Client: The target is glutaredoxin from Pseudomonadota: MKSVEIYTSPLCGFCHAAKRLLKQKGVEFSEVNVLTNPGRKQEMIQRANGGYTVPQIFIGETHVGGCDELYALEQAGKLDPLLAA

The starting antibody Fv, its heavy (HC) and light (LC) chains each numbered sequentially, is: VH: QVQLVQSGAEVKKPGASVKVSCKASGYTFTEYDMHWVRQAPGQGLEWMGYINADNGATKYHQNFKDRVTMTRDTSISTAYMELSRLRSDDTAVYYCARLEVAHSPSYIFMYWGQGTTVTVSS VL: DIVMSQSPSSLSASVGDRVTITCKSSQSLYNSFYGLYELAWYQQKPGKSPKLLIYWADIRVSGVPDRFSGSGSGTDFTLTISSLQPEDFATYYCQQTLPNGTFGQGTKLEIK

Consultant: Every structure and effect I describe is a computational prediction, not a measurement.

Client: How does HC E31D change binding?

Consultant: It sharply erodes predicted binding. HC E31, in CDR-H1, forms a salt bridge with target K41 and rests against target Y52. Aspartate keeps the charge but is one carbon shorter, and the variant cannot be placed reliably on the target. Charge alone is apparently not enough, and reach may matter. HC E31 stays.

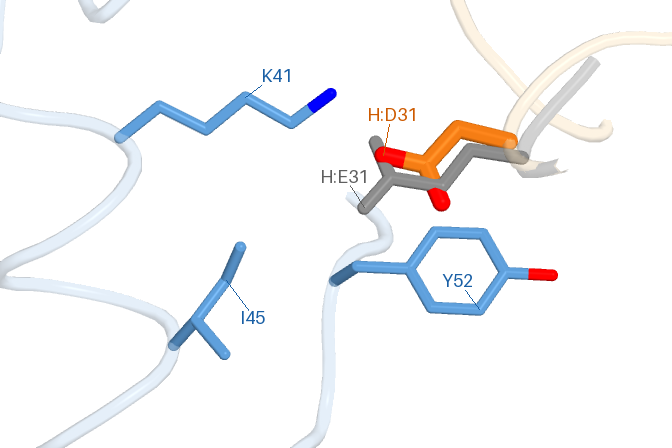
HC E31D is overlaid on the parent pose near target K41, I45 and Y52, with the old side chain gray, the new one orange and target residues blue. Dashes in these pictures mark polar contacts in a single prediction; the text goes by what most predictions agree on, which may be fewer bonds.

Client: How does HC I108L affect the thermodynamic favourability of binding?

Consultant: It is predicted to go up. This CDR-H3 position lies against target L11 both before and after. Leucine is similarly hydrophobic but branches farther from the backbone, so it may simply fit better. This variant becomes the parent sequence.

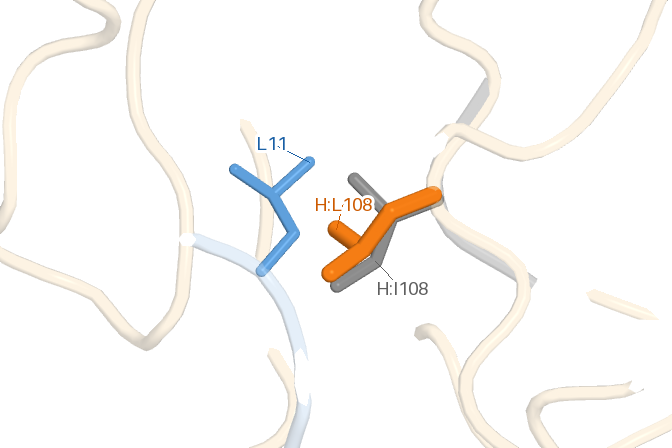
HC I108L is shown beside target L11.

Client: Is HC V101L/HC L108F/LC W56L a poorer binder than the parent sequence?

Consultant: Yes, a far poorer one in the prediction. In the parent sequence, all three residues touch target L11. HC V101 also meets target C12, while LC W56 covers target C12, G13 and H16. No dependable complex emerges for the variant. Enlarging two side chains and shrinking another may spoil this cluster, but none can be blamed individually, and none is kept.

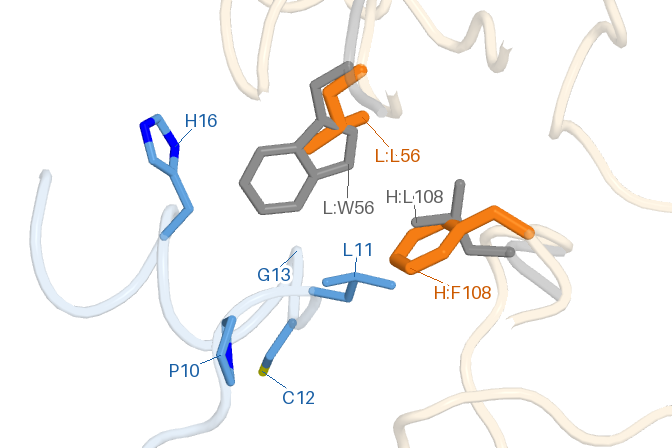
LC W56L and HC L108F are overlaid on the parent pose with target P10, L11, C12, G13 and H16.

Client: Is HC V101L/LC Y34I/LC Y55F worse at binding than the parent sequence?

Consultant: Yes, it is predicted to be much worse. Beforehand, HC V101 touches target L11 and C12, while LC Y34 lies over target G13 and F14, its backbone hydrogen-bonded to target H16. LC Y55 contacts target P10 and L11 and hydrogen-bonds to that proline's backbone, which a phenylalanine side chain cannot do. The variant's binding mode is uncertain, so the cause remains open. The set is dropped.

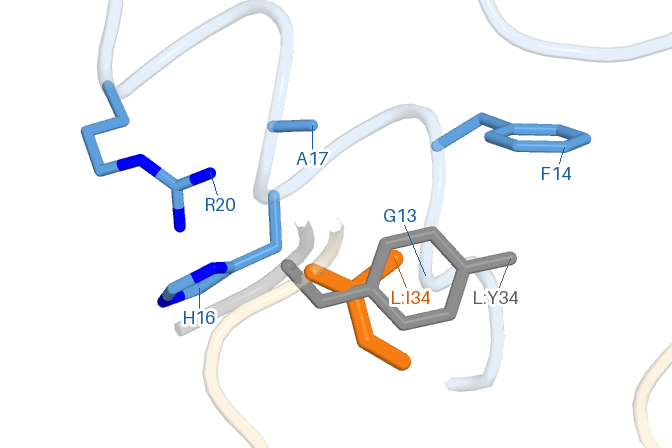
LC Y34I is shown with target G13, F14, H16, A17 and R20.

Client: Is LC Y34F tolerated without loss of affinity?

Consultant: Yes, and predicted affinity even improves. The CDR-L1 ring still covers target G13 and F14, and the residue's backbone now hydrogen-bonds to target R20 as well as H16. Removing the hydroxyl may let the loop settle more comfortably on this nonpolar patch. The replacement joins HC I108L in the parent sequence.

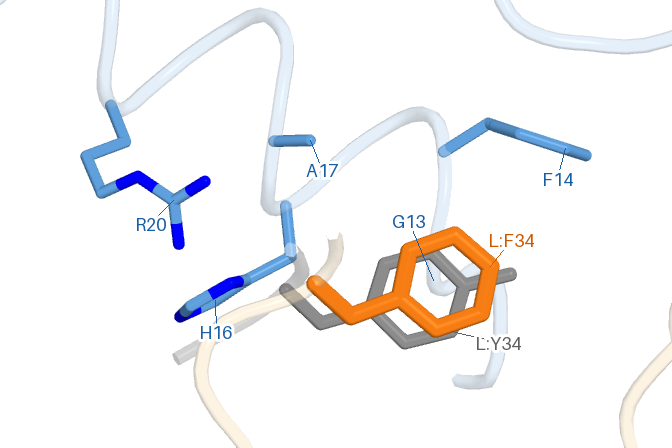
LC Y34F is shown with target G13, F14, H16, A17 and R20.

Client: Which direction does binding move with HC E100N?

Consultant: Downward, as modelled. HC E100, in CDR-H3, hydrogen-bonds to target S9 and the target L11 backbone, and leans on target L11 and L35. Asparagine keeps the bond to target S9, but shifts its other bond to the target P10 backbone and no longer reaches target L35. HC V101 and HC M110 also lose touch with target L11, suggesting that the shorter, neutral side chain loosens the surrounding packing. Glutamate stays.

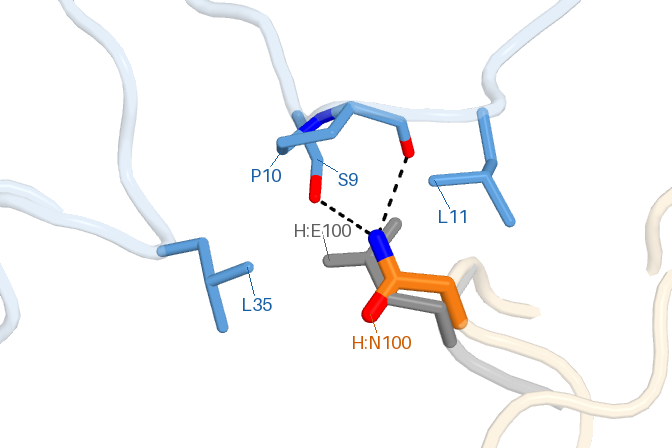
HC E100N is shown among target S9, P10, L11 and L35.

Client: Briefly, what does HC A102L do to binding?

Consultant: It severely erodes computed binding. HC A102 sets its methyl group against target Y52, whereas the leucine variant finds no convincing placement. There is probably too little room for a bulky side chain at this point in CDR-H3, and alanine is retained.

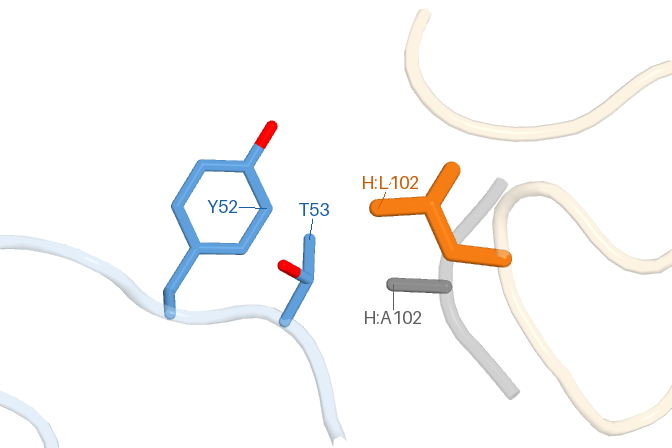
HC A102L is shown beside target Y52 and T53.

Client: How is the favourability of binding affected by LC W56Y?

Consultant: It is essentially unaffected in the prediction. LC W56, in CDR-L2, lies across target L11, C12 and G13. Tyrosine gives up target C12 but hydrogen-bonds to the backbone of the other two. Elsewhere, LC L36 gains contact with target H16, while hydrogen bonds from HC E100 to target L11 and from LC F34 to target H16 disappear. Gains and losses seem to cancel, and the parent sequence keeps tryptophan.

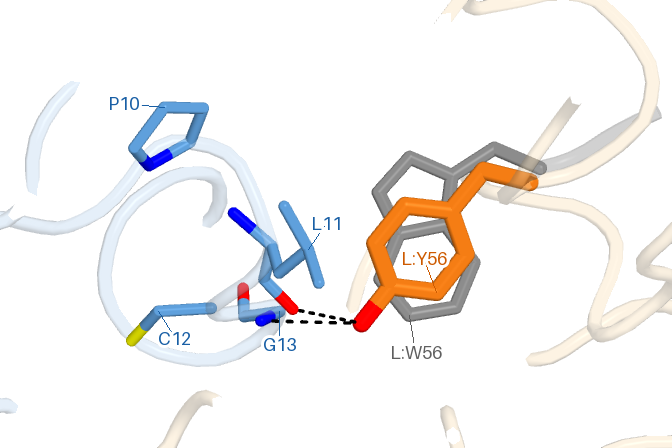
LC W56Y is shown with target P10, L11, C12 and G13.

Client: Does HC E100I/HC A102S/LC F33L make a poorer binder than the parent sequence?

Consultant: Yes, it is expected to be far poorer. Isoleucine cannot supply the side-chain hydrogen bonds of HC E100 to target S9 and L11, and serine adds polarity where HC A102 meets target Y52. Leucine replaces the LC F33 ring that spans target F14, A17, C67 and Y71. Any of these could hurt, and there is no trustworthy structure to distinguish them. All are discarded.

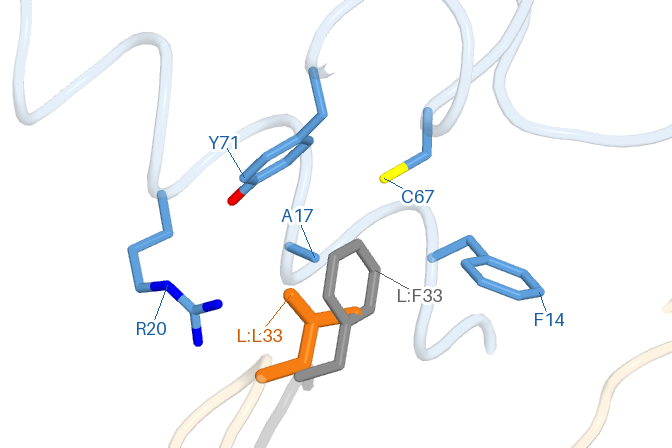
LC F33L is overlaid on the parent pose with target F14, A17, R20, C67 and Y71.

Client: Is the HC Y32L variant worse at binding than the parent sequence?

Consultant: Yes, its modelled binding is much worse. HC Y32, in CDR-H1, hydrogen-bonds to target K41. Leucine has neither the hydroxyl nor the ring, and leaves the complex without a well-defined arrangement. That polar contact plausibly helps to anchor the loop, and tyrosine stays.

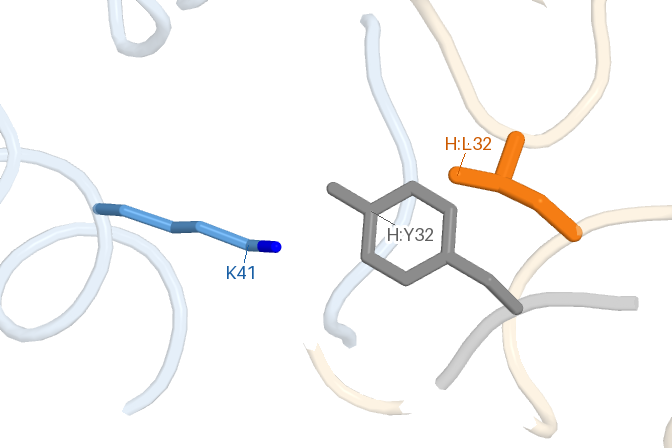
HC Y32L is shown beside target K41.

Client: Is HC V101D/LC F34L/LC T97N tolerated without loss of affinity?

Consultant: No, a great deal of predicted affinity is lost. In the parent sequence, HC V101 touches target L11 and C12, LC F34 covers target G13 and F14, and LC T97 in CDR-L3 makes no consistent contact. A charge beside target L11 could be costly, but the replacements are not separated and the variant's position on the target is unclear. None carries forward.

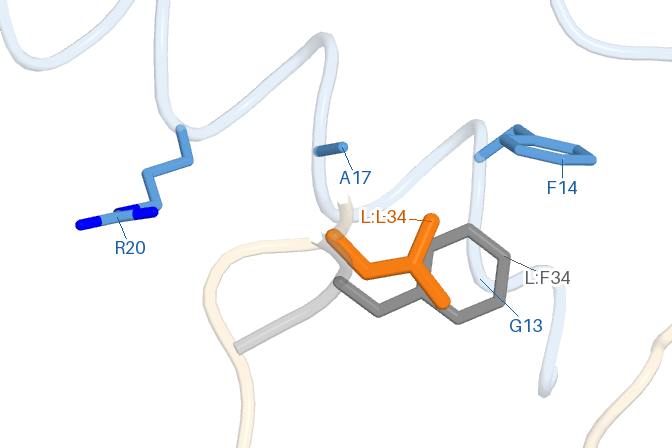
LC F34L is shown with target G13, F14, A17 and R20.

Client: Which way does binding move with LC Y55L?

Consultant: Steeply downward, according to the prediction. This framework position touches target L11 with either side chain, although HC E100 loses its hydrogen bond to that residue's backbone. So small a change in contacts does not explain so large a drop. Perhaps the broad ring supports the site in a way leucine cannot. Tyrosine remains.

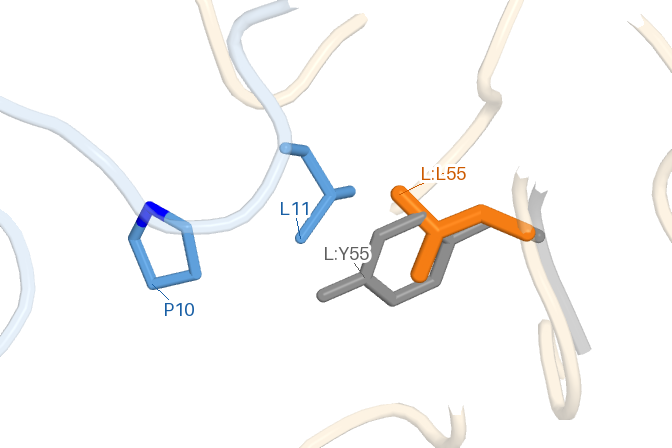
LC Y55L is shown beside target P10 and L11.

Client: In short, how does LC F34M change binding?

Consultant: It leaves predicted binding about as is. Methionine preserves both the packing against target G13 and F14 and the bonds from the binder's backbone to target H16 and R20. A flexible nonpolar chain can apparently stand in for the ring. With no clear gain, phenylalanine stays.

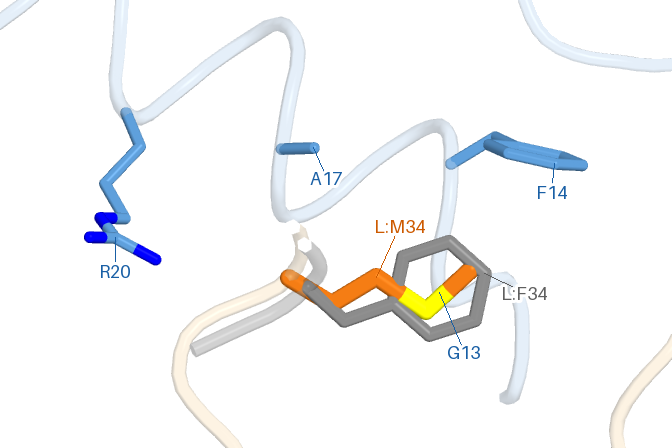
LC F34M is shown with target G13, F14, A17 and R20.

Client: What happens to the favourability of binding with LC G35M?

Consultant: It is computed to be roughly unchanged. LC G35, in CDR-L1, only grazes target H16 and R20. Methionine makes fuller contact with target R20, but the hydrogen bonds from HC E100 to target L11 and from LC F34 to target H16 are lost, possibly offsetting it. Glycine is kept.

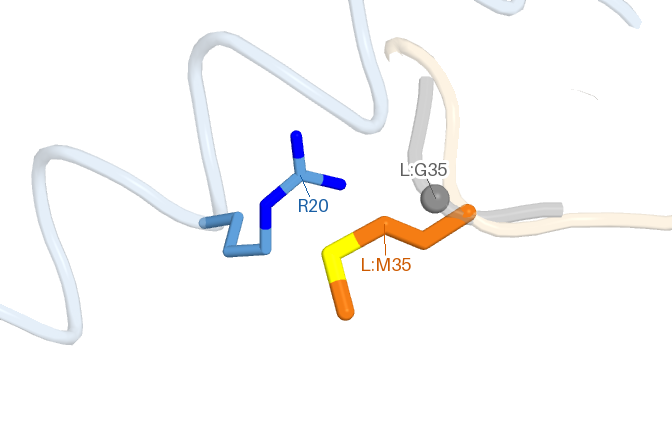
LC G35M is shown beside target R20.

Client: Is HC Y111W/LC F33E/LC F34T a poorer binder than the parent sequence?

Consultant: Yes, a much poorer predicted binder. Glutamate at LC 33 holds on to target F14 but loses target A17, C67 and Y71, along with its backbone bond to target R20. Threonine at LC 34 keeps that position's contacts, HC 111 loses a glancing contact with target L35, and LC L36 picks up target H16. Exchanging a well-packed ring for a charge is a likely cause, though it is not isolated. The parent sequence stands.

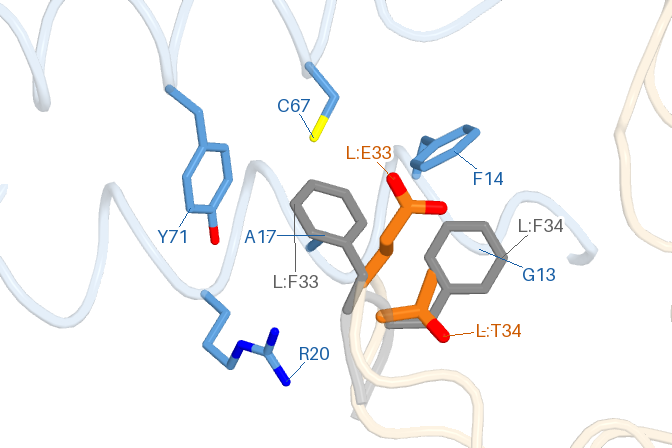
LC F34T and LC F33E are shown with target G13, F14, A17, R20, C67 and Y71.

Client: Is HC E31Y/LC S32T/LC V61L worse at binding than the parent sequence?

Consultant: No, it is predicted to be better. Tyrosine at HC 31 gives up the salt bridge to target K41 but still rests on target Y52, where aromatic packing may compensate. LC 32 loses its faint contact with target R20, and LC 61 in CDR-L2 begins to brush target L11.

Elsewhere, LC L36 gains target H16 and LC W56 hydrogen-bonds to the target P10 backbone, while target L11 loses its hydrogen bond with HC E100 and its contact with HC M110. No single replacement can take the credit, and all three are carried forward.

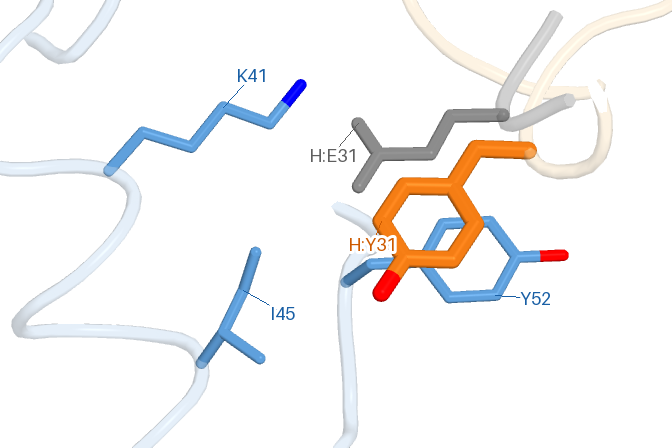
HC E31Y is shown with target K41, I45 and Y52.

Client: Which design is best overall?

Consultant: It is HC E31Y/HC I108L/LC S32T/LC Y34F/LC V61L, which has a confidently modelled interface and is predicted to bind far better than the start. Its sequence is: VH: QVQLVQSGAEVKKPGASVKVSCKASGYTFTYYDMHWVRQAPGQGLEWMGYINADNGATKYHQNFKDRVTMTRDTSISTAYMELSRLRSDDTAVYYCARLEVAHSPSYLFMYWGQGTTVTVSS VL: DIVMSQSPSSLSASVGDRVTITCKSSQSLYNTFFGLYELAWYQQKPGKSPKLLIYWADIRLSGVPDRFSGSGSGTDFTLTISSLQPEDFATYYCQQTLPNGTFGQGTKLEIK

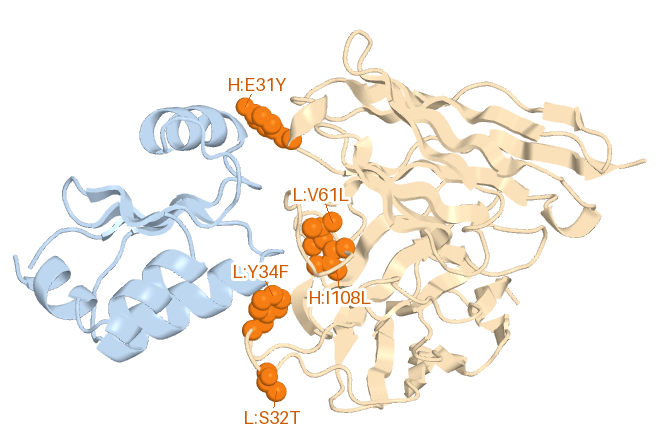
The whole final complex shows the target in pale blue and the binder in pale orange, with side chains that differ from the start as orange spheres.

Client: What does this target want from a binder?

Consultant: The predictions favour a close, largely nonpolar fit around target L11, built from valine at HC 101, leucine at HC 108, tyrosine at LC 55 and tryptophan or tyrosine at LC 56. Beside them, glutamate at HC 100 does better than asparagine.

Around target F14, they favour phenylalanine at LC 33 and phenylalanine or methionine at LC 34, with the loop's backbone bonding to target H16 and R20. Near target Y52, which HC H103 hydrogen-bonds, they favour a small residue at HC 102 and one with reach, tyrosine or glutamate, at HC 31. HC Y32 holds target K41.

They argue against aspartate at HC 31 and against leucine at HC 32, HC 102 or LC 55. Negative charge at HC 101 or LC 33 also looks risky, though that evidence comes only from combined replacements.